# A minibinder against the leucine-rich repeat protein soc-2 homolog

The binder covers a surface near the C-terminal end of the target sequence, made of a short β-strand, a small helix and the loops around them. The strand offers backbone groups for hydrogen bonding, and its surroundings mix hydrophobic side chains with a few charged ones. The target is the leucine-rich repeat protein soc-2 homolog from Ditrysia, and the sequence used may be just one domain of it.

Target sequence: MDYGKIANNVLHWNYRGFTEFPLQCLHGEEDEITDIYLKENLISRIPSDIGKLNNLESLYLSGNDITELPREISKLTRLKCLDLSGNRLQYIPDEIGEVRNLKFLILDENEVCELPLRIAELRMLRYLSVCGNHVVDMVCF

Starting minibinder, 85 residues: DDDDELILEIPMKIRKKNGKIIYVYLYVLFKKTENGTRVADLYVSADNANEEDEEAVNELKSKLKGKTLAEVILLIREFVRKIKQ

Predicted complex (target, then binder):
């Protein structure tokens, strides 16, 4: 599987057909990565080792098959933009409130029924979108 | 940085017990105040809503003014439960 080259601390992995988040290919380079583009892959799970990406600022995972966000997202203290649109998320963990630099949280086209109250702890937040995506159900309750 | 605003956008599709779907569009602007980040402006609209649903929407709009994000989330939860009855 071709993981591509790291260029300017950015991983260009859109449209690669990945079924797993390719963290293994970053061994020894975790501290150098600031941006990950994984749009339109086939990823169903974000591994707990995501927390090792200490300098991650942007994570683009739109158009995958992700069902949950691991609590280790809280370790991404430099994360500013998280795009999870077009996935299969049903809830957002309370630990999202610990991602203190988060400015943009895009949750459109998921299955999220409610927002965790700790999301109000995101003092840097500038945009939060939770557009409905259930044909027969409401997005929030 | 002097950007103290938060935008919350929640377009809702709510299926009632009778199978009818109403569409509620909520757009909320929050601004930082001495007492926390609070609703400063908002827009709420409903489509395919009956008179009772429109009354609930108007009540939500009234209750959201001046609220924190946590309070807004709780009020939306109450609103959705009321509509789905």
């Amino acid at each position: 599987m071709d993981y591509g080259k790291i260029a300017n601390n950015v991983l260009h992995w859109n449209y690669r057909g990945f079924t797993e988040f390719p963290l293994q290919c970053l061994h020894g380079e975790e501290d150098e990565i600031t941006d990950i583009y994984l749009k339109e892959n086939l990823i169903s799970r974000i591994p707990s080792d995501i927390g090792k990406l200490n300098n991650l600022e942007s994570l683009y995972l739109s158009g995958n098959d992700i069902t949950e966000l691991p609590r280790e997202i809280s370790k991404l203290t430099r994360l500013k933009c998280l795009d999870l649109s077009g996935n299969r998320l049903q809830y957002i963990p309370d630990e999202i409130g610990e991602v203190r630099n988060l400015k943009f949280l895009i949750l459109d086209e998921n299955e999220v029924c409610e927002l965790p109250l700790r999301i109000a702890e995101l003092r840097m937040l500038r945009y939060l979108s939770v557009c409905g995506n259930h044909v027969v159900d409401m997005v929030c309750f | 940085d002097d950007d103290d605003e938060l935008i919350l956008e929640i377009p809702m599709k709510i299926r009632k017990k009778n199978g009818k779907i109403i569409y509620v569009y909520l757009y909320v602007l929050f601004k930082k105040t001495e007492n926390g980040t609070r609703v400063a402006d908002l827009y709420v609209s409903a489509d395919n809503a009956n008179e009772e649903d429109e009354e609930a929407v108007n009540e939500l709009k009234s209750k959201l003014k001046g609220k924190t994000l946590a309070e807004v989330i709780l009020l939306i939860r109450e609103f959705v439960r009321k509509i789905k009855q």

All structures and binding outcomes described here are computed predictions, not measurements.

In the starting model, the binder's first strand pairs with the target strand Y127–V130, while its second helix lies against target L117, I119, A120 and F141. Every residue named from 114 upward belongs to the target, and every lower number to the binder. Each variant is made from the best design so far, called the reference, and compared with it.

## 1. E5→A/E9→Y/R77→I

Against the target, the E5→A/E9→Y/R77→I variant is predicted to perform worse than the reference. Before mutation, binder E5 grazes target L125 and R126, and E9 hydrogen-bonds to Y127 while pairing with the backbone of L128 and V130. On the second helix, R77 forms a salt bridge with target E114 and a hydrogen bond to the L115 backbone.

An isoleucine side chain can make neither of the bonds formed by R77, which is one plausible cause. The variant has no reliable modelled placement, however, and the three effects cannot be separated. The starting design remains the reference.

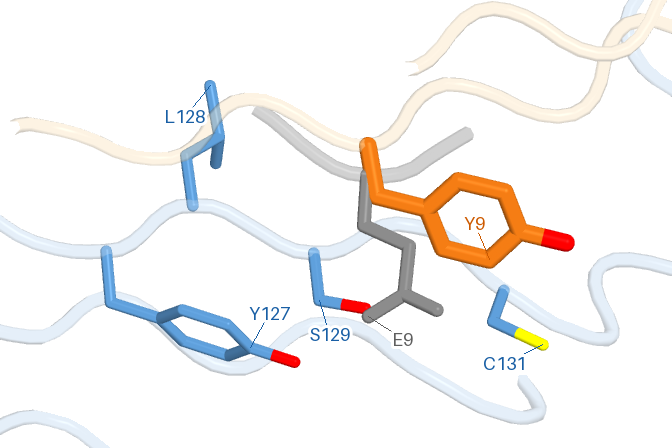
E9→Y beside target Y127, L128, S129 and C131, with the old side chain in gray, the new one in orange and target residues in blue. These views use one predicted model apiece and draw its polar contacts as dashes; the text follows the consensus of the predictions, so the two can differ.

## 2. K13→W/I73→Y/R81→K

Consider K13→W/I73→Y/R81→K. Relative to the reference, predicted affinity is lowered. Binder K13 originally shares a backbone hydrogen bond with target M138, I73 rests against L117, and R81 has no steady partner.

Two large aromatic groups arrive together, and the tyrosine may be too bulky or polar for the space beside L117. This remains an inference because the variant's position on the target is uncertain. The mutations are dropped.

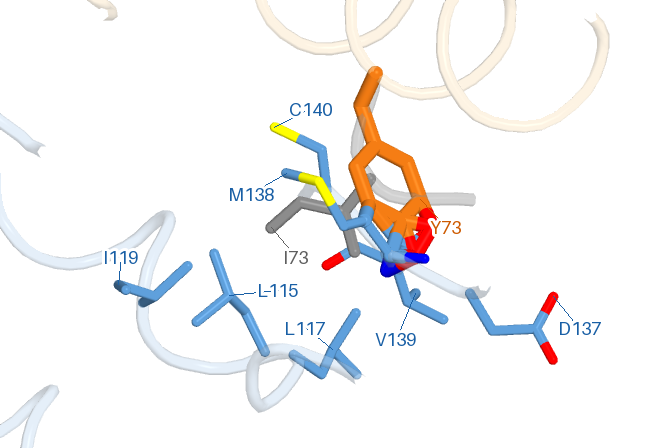
I73→Y with target L115, L117, I119 and D137–C140.

## 3. I10→K/V80→I

With I10→K/V80→I, the modelled association seems to deteriorate. In the reference, I10 on the binder's first strand lightly touches target V130, and V80 on the second helix meets F141.

Lysine could bring an unpaired charge into a nonpolar neighbourhood, or the extra carbon of isoleucine could crowd the helix contact. No dependable arrangement emerges to distinguish these possibilities, and neither mutation is kept.

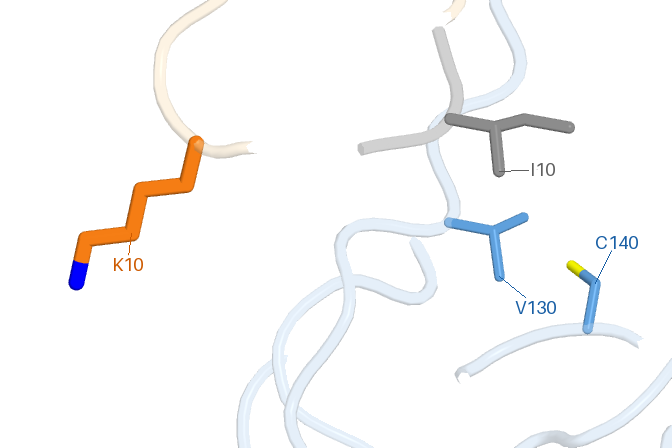
I10→K near target V130 and C140, with the variant laid onto the earlier design's pose.

## 4. R15→M/L74→Y/K84→V

If the binder takes on R15→M/L74→Y/K84→V, its engagement with the target is expected to be impaired. Binder R15 initially hydrogen-bonds to the backbone of target V136, L74 lies against L117, and K84 skims D137 and M138.

The mutations remove two positive charges near a loop containing an aspartate and put a larger ring beside L117. Either change might matter, but the new contacts cannot be assigned with confidence. The reference stands.

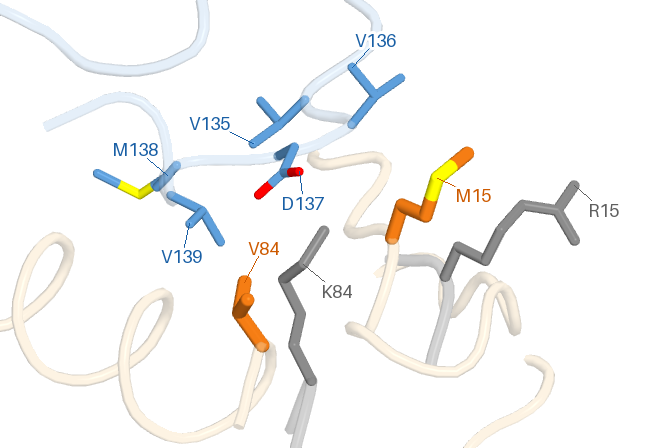
K84→V and R15→M beside the target loop V135–V139.

## 5. L8→D/R15→M/K84→H

The L8→D/R15→M/K84→H variant is predicted to perform worse than the reference. Binder L8, within the paired strand, originally makes a hydrophobic contact with target L128, while R15 and K84 lie by the V136–M138 loop.

Aspartate is costly to strip of water and would be a poor neighbour for a leucine. Yet the other two mutations may contribute, and the model leaves the variant's orientation unsettled. None is carried forward.

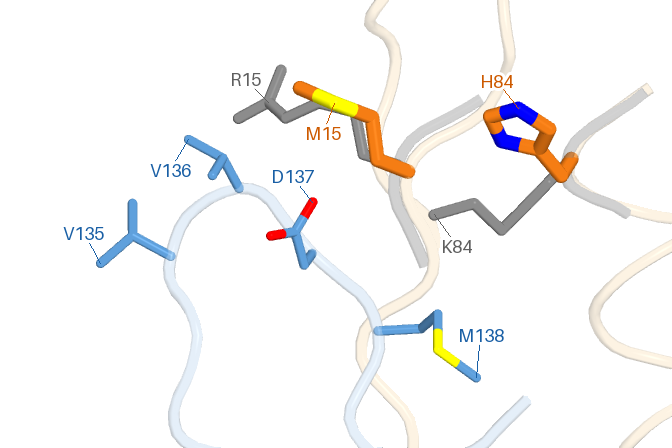
R15→M and K84→H near target V135–M138, with the variant superimposed on the earlier design's pose.

## 6. E5→Y/L6→I/I14→M

Consider E5→Y/L6→I/I14→M. Computed affinity falls relative to the reference. All three positions lie on the binder's first strand, where L6 nestles against target L125, R126 and Y127. E5 only brushes L125 and R126, and I14 does the same at M138.

Isoleucine branches closer to the backbone than leucine, so it may fit differently despite its equal size. Without a trustworthy model of the complex, the loss cannot be traced to any one position. The variant is set aside.

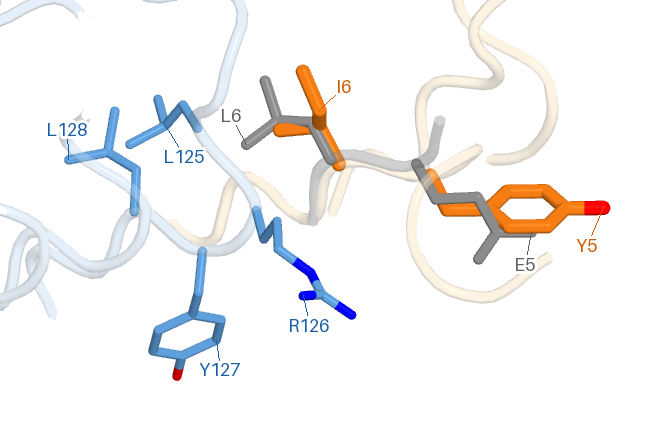
L6→I and E5→Y alongside target L125–L128.

## 7. I76→L

With I76→L, the predicted association seems to hold. On the binder's second helix, isoleucine scarcely reaches target F141, whereas leucine settles against it. Elsewhere, hydrogen bonds between binder D3 and target R126, and between binder K13 and target M138, disappear.

Either aliphatic shape appears acceptable beside the phenylalanine, but the closer contact brings no net advantage. The reference keeps I76.

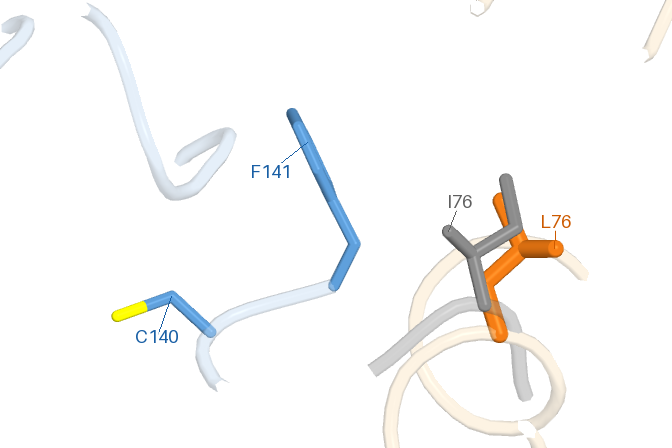
I76→L next to target C140 and F141.

## 8. E5→K/K13→R/I73→V

If the binder takes on E5→K/K13→R/I73→V, its engagement is predicted to be impaired. Position 5 reverses its charge near target R126. Position 13, whose backbone bonds to target M138 in the reference, stays positive, and position 73 loses a carbon where it meets target L117.

Charge repulsion and looser hydrophobic packing are both reasonable explanations, though the variant cannot be placed securely enough to check them. The reference is unchanged.

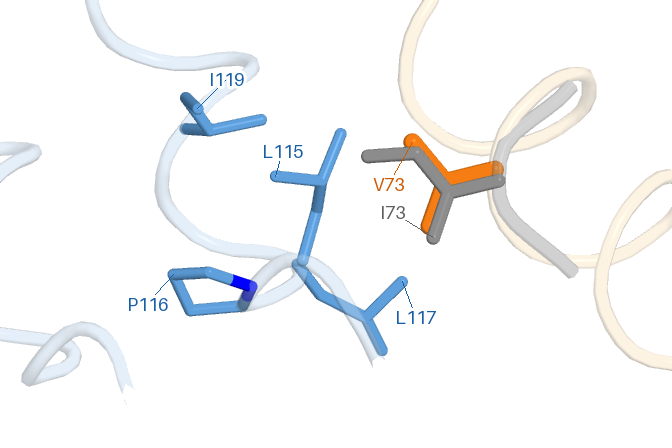
I73→V with target L115, P116, L117 and I119.

## 9. L69→D/A70→L

Against the target, the L69→D/A70→L variant performs worse than the reference in the prediction. On the second helix, binder L69 originally covers target I119 and A120, while A70 makes glancing contact with L117 and A120.

A carboxylate is likely to suit this nonpolar patch poorly, and leucine may need more room than alanine leaves. The resulting geometry is uncertain, and both mutations are discarded.

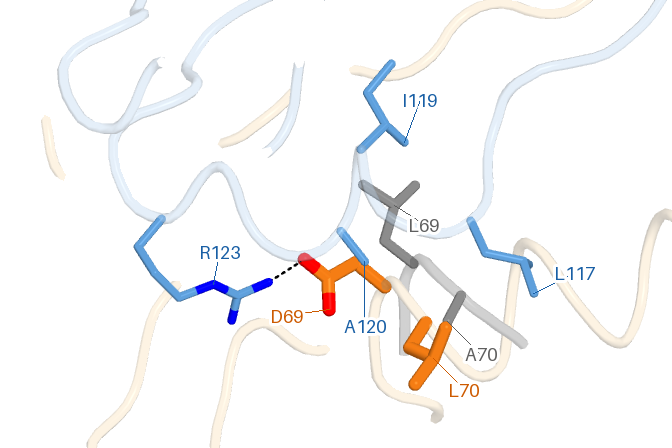
L69→D and A70→L near target L117, I119, A120 and R123.

## 10. E9→Y

Consider E9→Y alone. Predicted affinity is neither raised nor lowered. Tyrosine preserves the backbone pairing with target L128 and V130, but exchanges the hydrogen bond to Y127 for packing against C131. The hydrogen bonds from binder D3 to R126 and binder K13 to M138 are also lost.

The trade appears roughly even, so E9 stays in the reference. This result suggests that the decline in variant 1 involves E5→A or R77→I, separately or in combination with the other changes.

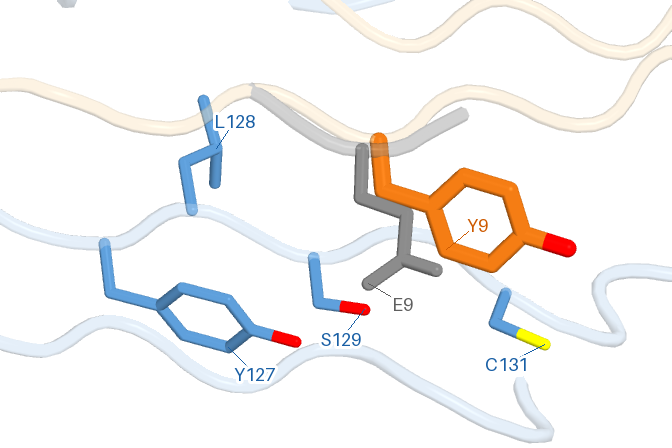
E9→Y with target Y127, L128, S129 and C131.

## 11. L8→D

With L8→D, the computed association seems to deteriorate. The binder leucine that lies against target L128 becomes a short, charged residue, and the model no longer finds a convincing bound position.

This mutation is thus harmful by itself and could account for the outcome of variant 5. The likely reason is that a hydrophobic contact gives way to a group that prefers water. L8 is retained.

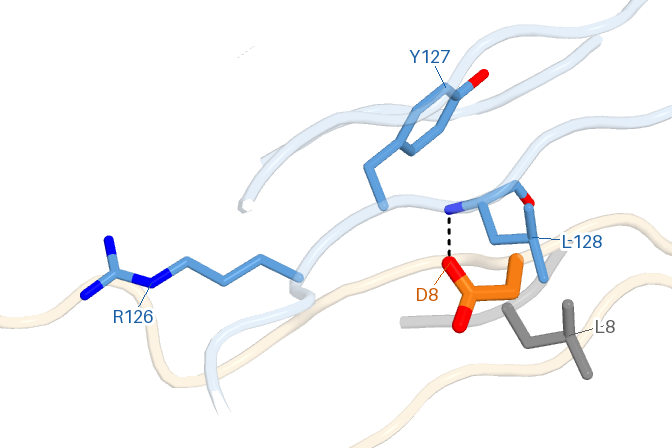
L8→D beside target R126, Y127 and L128.

## 12. R15→K

If the binder takes on R15→K, its engagement is expected to be preserved. Arginine donates a hydrogen bond to the backbone of target V136, whereas the shorter lysine only grazes that residue. The backbone bond between binder K13 and target M138 also goes.

Since these losses carry no clear penalty, neither bond seems essential. The variant does not replace the reference.

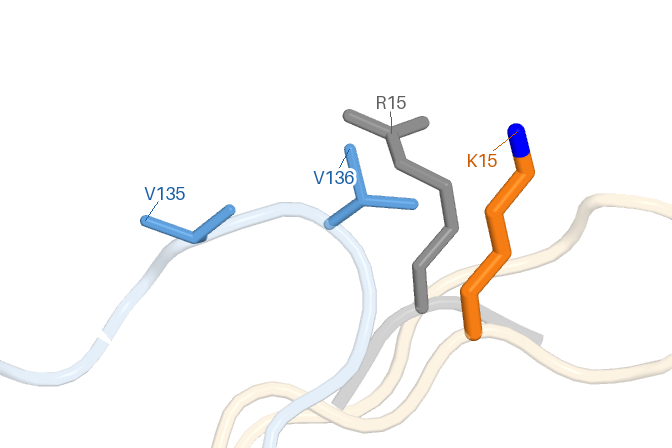
R15→K near target V135 and V136.

## 13. R15→A/R81→K

The R15→A/R81→K variant is predicted to perform on par with the reference. Alanine replaces the hydrogen bond to target V136 with a nonpolar contact, and position 81 still lacks a steady partner. Binder V80 shifts from target F141 to V139, and the D3–R126 and K13–M138 hydrogen bonds are lost.

Position 15 appears to need neither length nor charge. Tolerance of R81→K here also points toward K13→W or I73→Y as the trouble in variant 2. Neither of the present mutations is adopted.

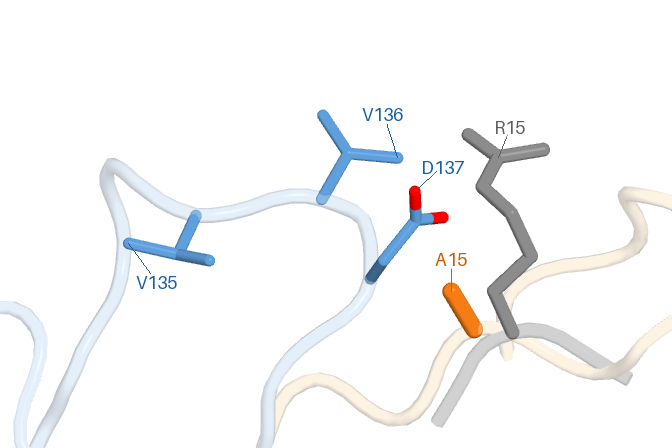
R15→A with target V135, V136 and D137.

## 14. E9→K

Consider E9→K. Relative to the reference, predicted affinity is greatly raised. Like glutamate, lysine hydrogen-bonds to target Y127 and maintains backbone pairing with L128 and V130. It also lies across Y127, S129 and C131. The gain comes despite loss of the D3–R126 and K13–M138 hydrogen bonds.

Removing the negative charge or reaching C131 is unlikely to be enough, since tyrosine does both without benefit. Lysine probably suits the site because its flexible hydrocarbon chain can follow the target strand while its amino group supplies a hydrogen bond. Positive charge may help too, although K9 shows no salt bridge. This variant becomes the reference.

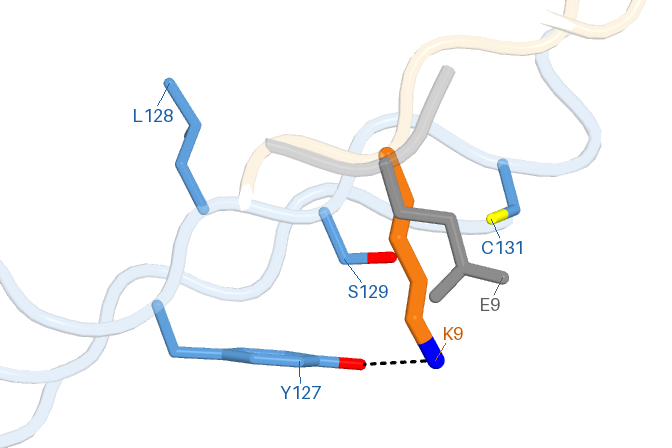
E9→K alongside target Y127, L128, S129 and C131.

## 15. D1→N/L8→F/K84→R

With D1→N/L8→F/K84→R, the modelled association seems to improve. Binder position 1 has no lasting target contact in either form. F8 keeps the contact with target L128 and extends to L115. In the current reference, K84 forms a salt bridge with target D137 and rests on M138, whereas R84 only skims V135–M138.

Broader hydrophobic coverage by phenylalanine is a plausible explanation and agrees with the poor result for aspartate at position 8, but no variant isolates it. All three mutations join K9 in the new reference.

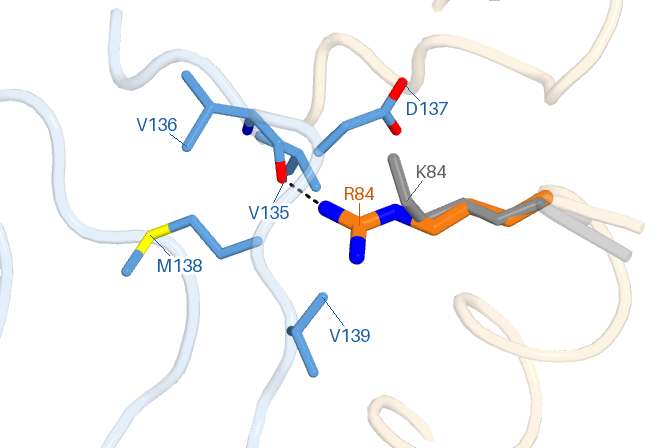
K84→R beside target V135–V139.

## 16. P11→G/K13→R

If the binder takes on P11→G/K13→R, its engagement is predicted to be enhanced. Binder P11 sits against target C131, while its replacement G11 forms a backbone hydrogen bond with V130. K13, which in this reference pairs with the backbone of target V135, gives way to an arginine that loosely touches N133–V136. Y25, on the binder's second strand, gains contact with C131.

Proline restricts the backbone and lacks an amide hydrogen, so glycine may allow the strand pairing to extend. Its contribution cannot be separated from that of R13. Both mutations are carried forward.

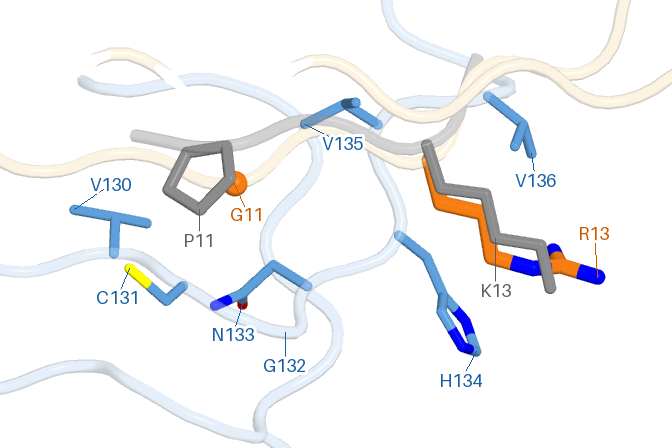
K13→R and P11→G along target V130–V136.

## The final design

Variant 16 is the best overall and is predicted to bind far better than the starting design. It carries D1→N/L8→F/E9→K/P11→G/K13→R/K84→R.

Final sequence: NDDDELIFKIGMRIRKKNGKIIYVYLYVLFKKTENGTRVADLYVSADNANEEDEEAVNELKSKLKGKTLAEVILLIREFVRKIRQ

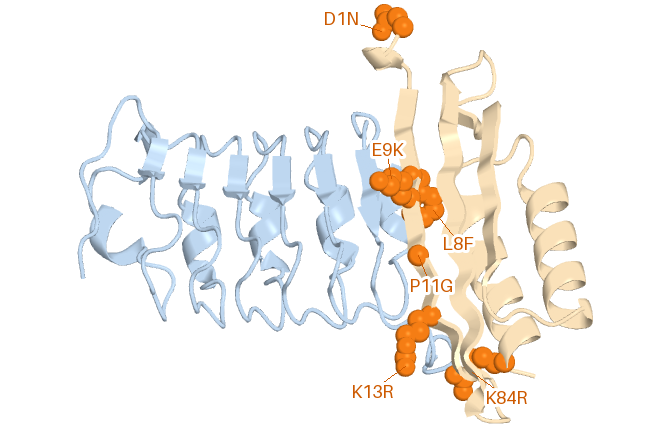
The whole final complex, with the target in pale blue, the binder in pale orange and side chains that differ from the start as orange spheres.

## What this target wants from a binder

The predictions favor a binder strand paired with the target's own. In the final, confidently modelled interface, binder I7, K9 and G11 make backbone bonds along target R126, L128 and V130. The clearest side-chain preference is lysine at position 9, which combines packing with a hydrogen bond to Y127. A large hydrophobic residue at 8 and glycine at 11 are also favored, though each gain comes with other mutations. Nonpolar L6 and I10 add packing along the strand.

On the second helix, the favored design keeps aliphatic L69, I73 and L74 against target A120 and L117, and V80 against M138. Charged partners complete the interface: binder R77 with target E114, R84 with D137, and D3 with R126. The individual worth of these contacts is untested, while positions 15 and 76 tolerate the single substitutions tried.

The predictions most clearly disfavor aspartate at position 8. More tentatively, they argue against charges at 10 or 69, changes of size at 73 or 74, and removal of the arginine at 77.